# Designing a minibinder for AKT-interacting protein

The target is AKT-interacting protein: MAVMWFGVIFIRHGLYQDGVFKFTVYIPDNYPDGDCPRLVFDIPVFHPLVDPTSGELDVKRAFAKWRRNHNHIWQVLMYARRVFYKIDTASPLNPEAAVLYEKDVQLFKSKVVDSVKVCTARLFDQPKIDDPYAIRSLKNSTIKVFMLLACHG

The starting binder is: QSLEEDFQFLKFMFALFFEDFMDFVERQLKKGGSMSKEDLLRLIILLFGFSPKERAELRKMFSKENVSIEELRRFLMKKFAKTFRFRKKYQ

A model of the two together, with the target as the first chain:
């Protein structure tokens, strides 16, 4: 039985200001005893740690060894907010974004602005999952998670 | 630790961020906000899962020239508090 949680991150300040980023968390069947849950942005946002094709956020750098009673999904969600606050370009899932951040920050900012606009414009797109298996998963574990995040402490 | 326990903790976390959501809403309603009032209303309805009666009340609030942030805050806080108080009402 696959479990998915749905959420939205709201960014208040900084490079990704006014960003509204829908995401899906894929929770393994043996949670909390398996690997770190995966977090995928429904619309791939332009960011060094976000796969530009799949929208997957690199959570394993922060949660390499998932330990029950130590690691919790809320920590993954807080991390997902933090990556928009402090840009990390090491070992990027999106090399173009990492290179631009370091070599041409003005072009980086421009692409981020465009990406934020695309995410907002597509906010109400229907779920892209049309697999009957996905529908069954939604029925069994349809839990909407809406997370409100501020970029500034 | 269980998935259900982690979900219940997220409900508390969600309550703590309500003010950040209201700040986002207020910024969008100000001159120069990037999200239209129509889209903002659609987003609020998506996030809170209102009844048809509640949705009609929200649409009435948004039909005014200037949306009252304080009226909206009270409306959303009431809905959020109800959801928190009756934690087992939704699956």
């Amino acid at each position: 039985m696959a479990v998915m949680w749905f959420g939205v991150i709201f960014i208040r300040h900084g490079l990704y200001q006014d960003g509204v980023f829908k995401f899906t968390v894929y929770i393994p069947d043996n949670y909390p005893d398996g690997d770190c849950p995966r977090l995928v942005f429904d619309i791939p946002v332009f960011h060094p740690l976000v796969d530009p094709t799949s929208g997957e956020l690199d959570v394993k750098r922060a949660f390499a060894k998932w330990r029950r009673n130590h690691n919790h999904i809320w920590q993954v969600l807080m991390y997902a907010r933090r990556v928009f606050y402090k840009i990390d370009t090491a070992s990027p899932l999106n090399p173009e974004a990492a290179v631009l951040y370091e070599k041409d920050v003005q072009l980086f900012k421009s692409k981020v602005v465009d990406s934020v606009k695309v995410c907002t414009a597509r906010l109400f797109d229907q779920p892209k999952i049309d697999d009957p298996y996905a529908i069954r998963s939604l029925k069994n574990s349809t839990i909407k998670v809406f997370m409100l995040l501020a970029c500034h402490g | 630790q269980s998935l259900e326990e982690d979900f219940q903790f997220l409900k508390f976390m969600f309550a703590l961020f309500f003010e950040d959501f209201m700040d986002f809403v207020e910024r969008q309603l100000k001159k120069g906000g990037s999200m239209s009032k129509e889209d903002l209303l659609r987003l609020i309805i998506l996030l809170f899962g209102f009844s048809p009666k509640e949705r009609a009340e929200l649409r009435k609030m948004f039909s005014k020239e200037n949306v009252s942030i304080e009226e909206l805050r009270r409306f959303l806080m009431k809905k959020f508090a109800k959801t928190f108080r009756f934690r087992k009402k939704y699956q």

All structures and effects on binding here are computed predictions, untested by experiment.

## Leu16Ile

How does isoleucine in place of the binder's Leu16 affect predicted binding?

Result: Positive. This first-helix position, previously without a stable contact, now grazes target Arg81. The binder shifts, and its Leu10 leaves target Leu77. Such modest changes hardly explain the gain, but the mutant becomes the incumbent, the design that further substitutions build on.

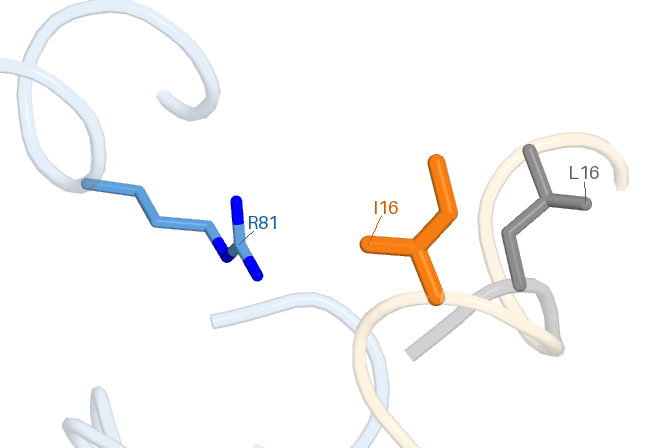
Isoleucine (orange) in place of Leu16 (gray, overlaid on the new pose), beside target Arg81 (blue). Here and below, any dashes link polar atoms that lie close in one sampled model; the text follows the consensus of the predictions, so the two can differ.

## Asp6Phe, Asp23Ser, Leu43Phe

With phenylalanine in place of Asp6 and Leu43, and serine in place of Asp23, does the mutant match the incumbent?

Result: No, it is predicted to fall far short. Position 6 loses its hydrogen bonds to target Tyr31 and His72, and position 23 its salt bridge to target Arg12. Position 43, in the second helix, keeps its partners, so the polar losses are likelier causes.

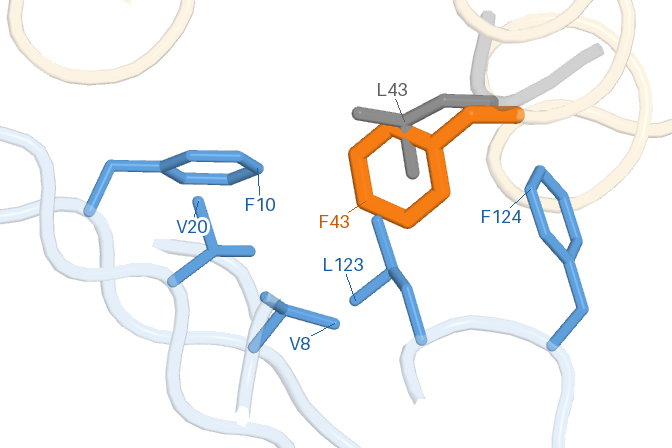
Phenylalanine in place of Leu43, among target Phe10, Leu123 and Phe124.

## Phe18Tyr, Leu43Met, Phe48Leu

Which way do tyrosine in place of Phe18, methionine in place of Leu43 and leucine in place of Phe48 push modelled binding?

Result: Downward. Methionine, like leucine, rests against target Phe10, Leu123 and Phe124. Positions 18 and 48 begin to brush target Leu149 and Met147, respectively. The binder moves, but these contacts leave the decline unexplained.

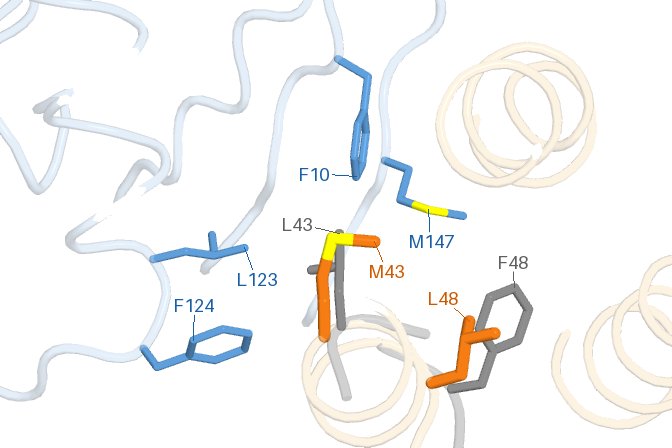
Methionine in place of Leu43 and leucine in place of Phe48, with target Phe10, Leu123, Phe124 and Met147.

## Phe9Trp, Asp20Asn, Arg27Ala

What is the predicted effect of tryptophan in place of Phe9, asparagine in place of Asp20 and alanine in place of Arg27?

Result: Strongly negative. Position 9 still meets target Trp74, but positions 20 and 27 lose their salt bridges to target Arg81 and Asp18. Removing complementary charges probably hurts, though the individual effects cannot be separated.

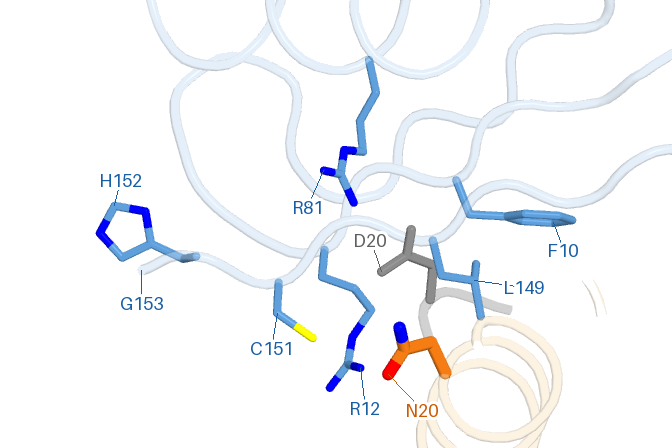
Asparagine in place of Asp20, with target Phe10, Arg12, Arg81 and Cys151.

## Arg27Tyr

We need a binder at least as good as the incumbent. Does tyrosine in place of Arg27 clear that bar?

Result: No, predicted binding falls short. Arginine pairs with target Asp18, lies along target Arg12 and hydrogen-bonds to the backbone of target Ile11. Tyrosine merely grazes the aspartate, suggesting that a neutral ring poorly replaces a long, charged side chain here.

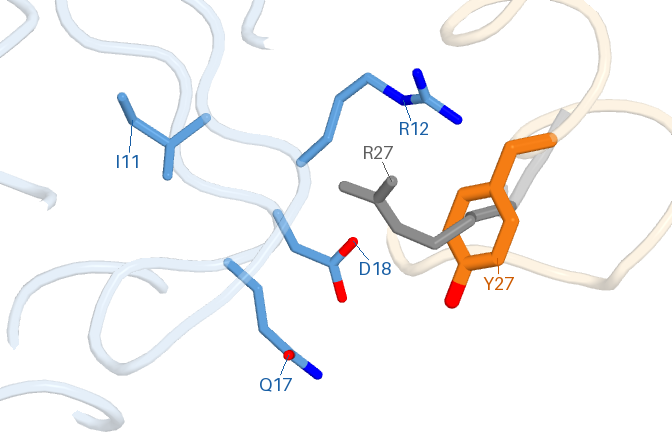
Tyrosine in place of Arg27, near target Ile11, Arg12 and Asp18.

## Leu3Trp, Phe14Lys, Asp23Trp

Where does computed binding go with tryptophan in place of Leu3 and Asp23, and lysine in place of Phe14?

Result: Downward. Position 3 retains target Val3, Trp5, Ile27 and Tyr31, and position 14 stays loosely engaged. Position 23 loses its salt bridge to target Arg12, and binder Gln1 its hydrogen bonds to target Tyr31 and Asn69. Either loss could contribute.

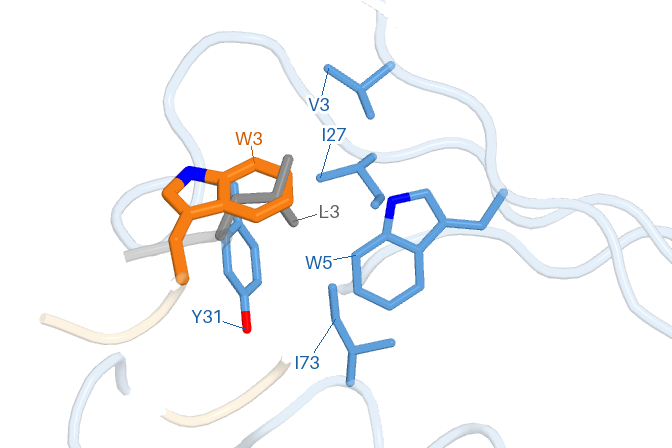
Tryptophan in place of Leu3, among target Val3, Trp5, Ile27 and Tyr31.

## Leu46Phe

What does phenylalanine in place of Leu46 do to predicted binding?

Result: Neutral. This second-helix position loses contact with target Phe124, while binder Glu4 gains a salt bridge to target Lys144. The changes may offset each other, or both may matter little. The incumbent stays.

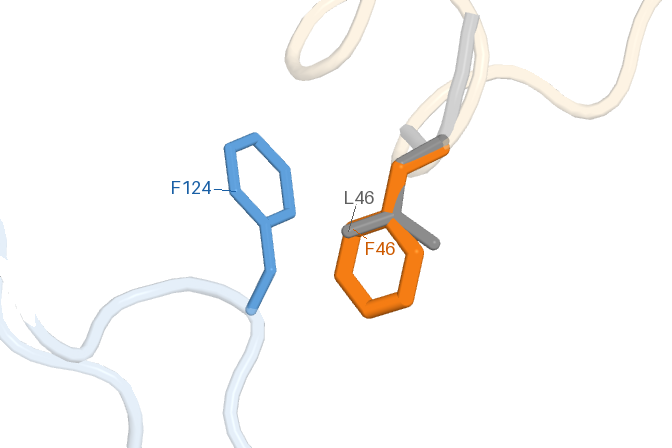
Phenylalanine in place of Leu46, with target Phe124.

## Arg27Tyr, Gln28Trp, Arg87His

Does a mutant with tyrosine in place of Arg27, tryptophan in place of Gln28 and histidine in place of Arg87 keep up with the incumbent?

Result: No, modelled binding is weaker. Tyrosine offers target Asp18 a hydrogen bond instead of a salt bridge, tryptophan reaches target Thr120, and position 87 stays off the interface. Binder Asp23 also parts from target Arg12, so lost charge pairing may outweigh the new contacts.

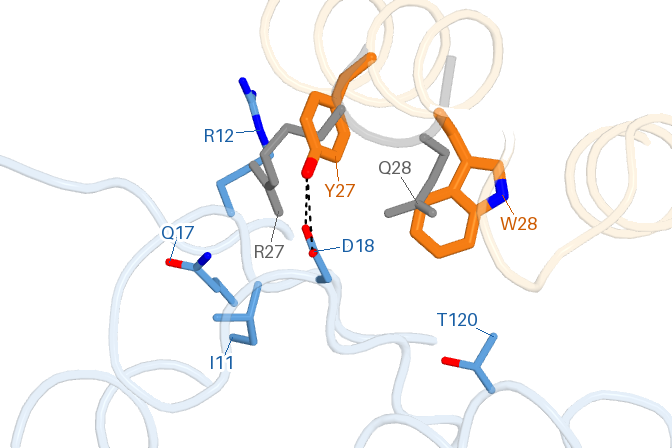
Tyrosine in place of Arg27 and tryptophan in place of Gln28, with target Arg12, Asp18 and Thr120.

## Phe17Thr

In which direction does threonine in place of Phe17 push predicted binding?

Result: Sharply downward. Phenylalanine leans on Met78 and Arg81 in a target helix, whereas threonine meets target loop residues Leu149 and Cys151. Binder Leu43 also loses target Leu123 and Phe124. The large ring apparently seats the binder in a way that a small polar side chain cannot.

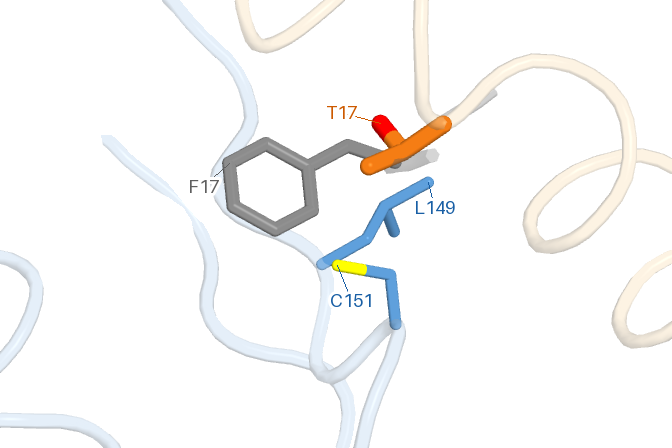
Threonine in place of Phe17, old binder overlaid on the new pose, with target Leu149 and Cys151.

## Asp20Trp

What is the computed effect on binding of tryptophan in place of Asp20?

Result: Strongly negative. Aspartate sits against target Phe10 and Arg12 and forms a salt bridge with target Arg81. Tryptophan instead contacts target Leu148 and Leu149. A site flanked by arginines seems to prefer a compact acid to hydrophobic bulk.

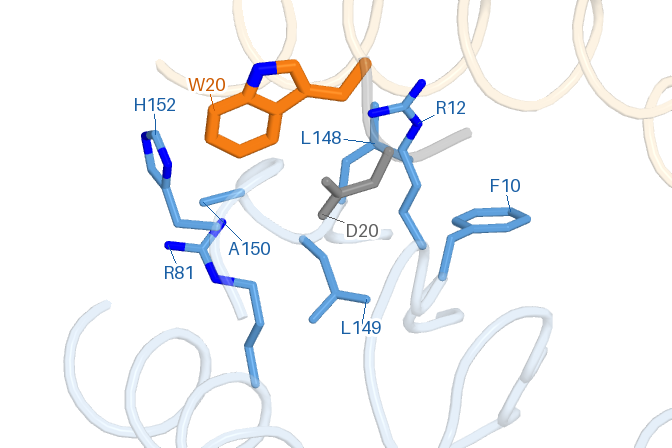
Tryptophan in place of Asp20, with target Arg12, Arg81, Leu148 and Leu149.

## Asp6Ile, Phe9Trp, Met13Phe

Can a mutant with isoleucine in place of Asp6, tryptophan in place of Phe9 and phenylalanine in place of Met13 equal the incumbent?

Result: No, it is predicted to bind far worse. Position 9 keeps target Trp74, while position 13 trades that partner for target Leu77. Isoleucine cannot supply aspartate's hydrogen bonds to target Tyr31 and His72. Suspicion again falls on losing Asp6, though that change is not isolated.

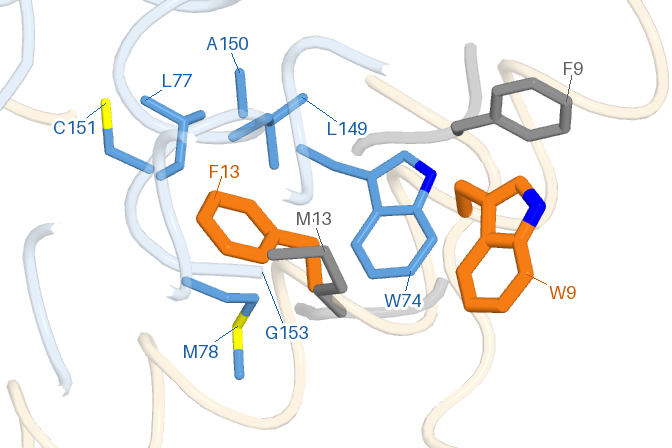
Phenylalanine in place of Met13 and tryptophan in place of Phe9, with target Trp74, Leu77 and Met78.

## Leu10Phe, Asp20Gln, Asp23Asn

Which way does modelled binding move with phenylalanine in place of Leu10, glutamine in place of Asp20 and asparagine in place of Asp23?

Result: Steeply downward. The neutral amides forfeit the salt bridges to target Arg81 and Arg12. Position 10 moves from target Trp5 and Trp74 to target Leu77 and Phe146. Both lost charge and disturbed packing are plausible causes.

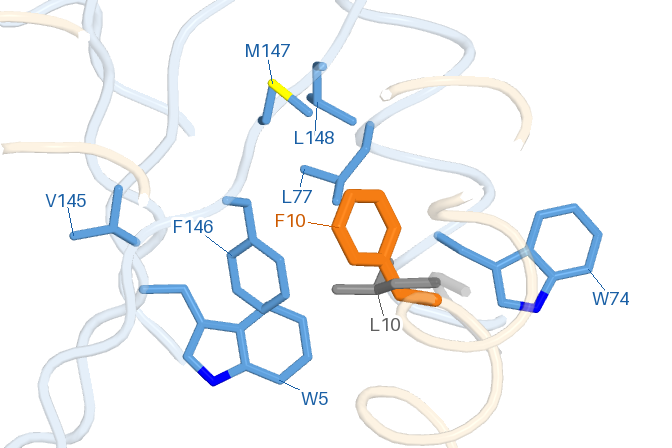
Phenylalanine in place of Leu10, with target Trp5, Trp74, Leu77 and Phe146.

## Lys11Tyr, Arg27Lys, Leu43Met

What effect on binding is expected from tyrosine in place of Lys11, lysine in place of Arg27 and methionine in place of Leu43?

Result: Negative. Position 11 remains unengaged, and position 43 keeps its neighbours. Lysine preserves the salt bridge to target Asp18 but loses target Ile11 and Arg12. Arginine may offer more than charge, although methionine at 43 also appears in an earlier weaker mutant.

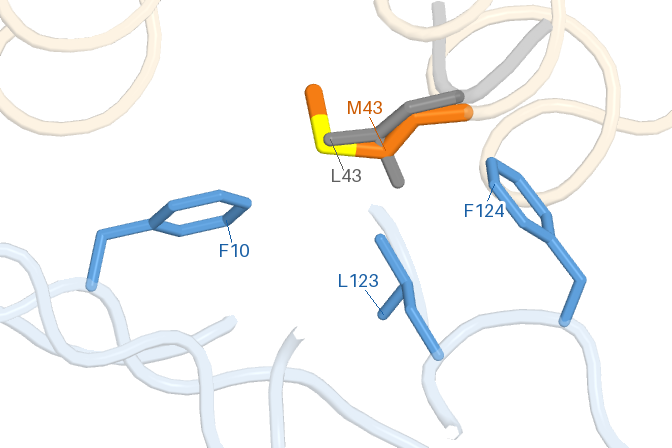
Methionine in place of Leu43, beside target Phe10, Leu123 and Phe124.

## Phe9Lys, Phe24Tyr, Ser51Asn

With lysine in place of Phe9, tyrosine in place of Phe24 and asparagine in place of Ser51, does the mutant reach the incumbent's level?

Result: Yes, and it is predicted to surpass it. Lysine keeps target Trp74 and adds target His72, perhaps because its flexible chain can lie along both rings. Tyrosine retains target Phe10, Asp18 and Val20, and loop position 51 stays clear of the target. No substitution can be credited alone, and all three enter the new incumbent.

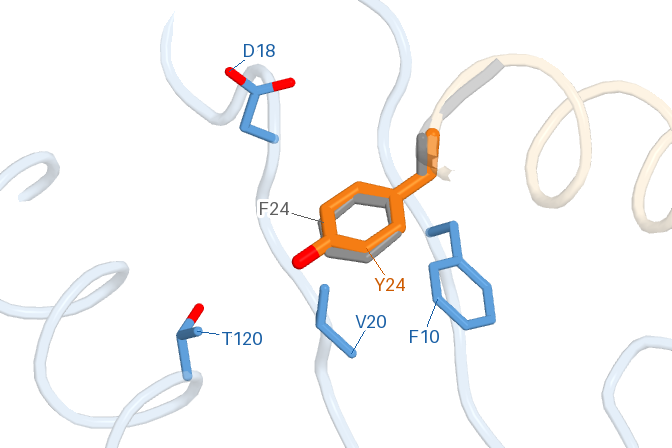
Tyrosine in place of Phe24, with target Phe10, Asp18 and Val20.

## Lys9Leu, Arg27Gly, Phe80Pro

Where do leucine in place of Lys9, glycine in place of Arg27 and proline in place of Phe80 send predicted binding?

Result: Downward. Leucine keeps target His72 and Trp74, but glycine abandons the salt bridge to target Asp18. Position 80 has no lasting contact in either design. Glycine and proline may also destabilize their helices.

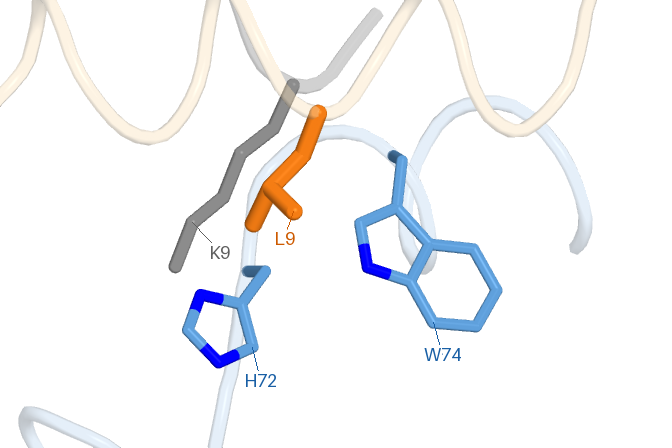
Leucine in place of Lys9, beside target His72 and Trp74.

## Phe21Ala, Leu47Ala, Phe86Glu

What is the modelled effect of alanine in place of Phe21 and Leu47, and glutamate in place of Phe86?

Result: Positive. Both alanines still touch target Phe10, while position 21 gives up target Leu148 and position 47 target Val8. Binder Leu46 picks up that valine, and binder Leu43 gains target Val20, though both leave target Phe124. Position 86 stays outside the interface. Smaller side chains may ease packing around target Phe10, but their role is not isolated. All three substitutions are kept.

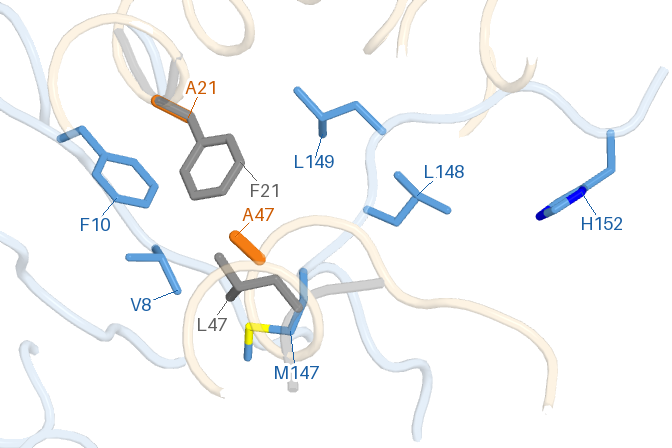
Alanine in place of Leu47 and Phe21, with target Val8, Phe10 and Leu148.

## What does this target want from a binder?

That last mutant is the best overall, predicted to bind far better than the start. It carries Lys9, Ile16, Ala21, Tyr24, Ala47, Asn51 and Glu86.

Its sequence is: QSLEEDFQKLKFMFAIFFEDAMDYVERQLKKGGSMSKEDLLRLIILAFGFNPKERAELRKMFSKENVSIEELRRFLMKKFAKTFRERKKYQ

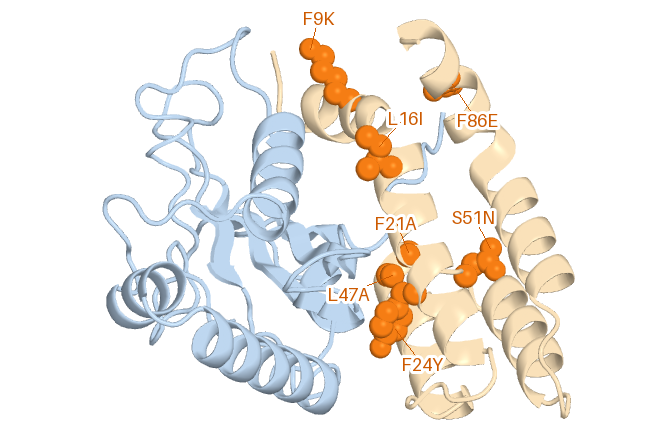
The final complex, with the target pale blue, the binder pale orange and the changed side chains as orange spheres.

The predictions favor a first helix that combines matched charges with hydrophobic packing. Single substitutions support a large ring at 17 against target Met78 and Arg81, aspartate at 20 pairing with target Arg81, and arginine at 27 pairing with target Asp18. Combined substitutions suggest keeping aspartate at 6 for target Tyr31 and His72, and at 23 for target Arg12.

In the final model, binder Gln1 hydrogen-bonds to the target loop around Asn69, while binder Leu3, Phe7, Leu10 and Met13 cover the nonpolar surface around target Trp5 and Trp74. Around target Phe10, the favored design has an aromatic residue at 24, leucine at 43 and small side chains at 21 and 47.

The predictions argue against neutralizing the interface aspartates, replacing Arg27, putting a small polar residue at 17, or giving up a charge pair for aromatic bulk.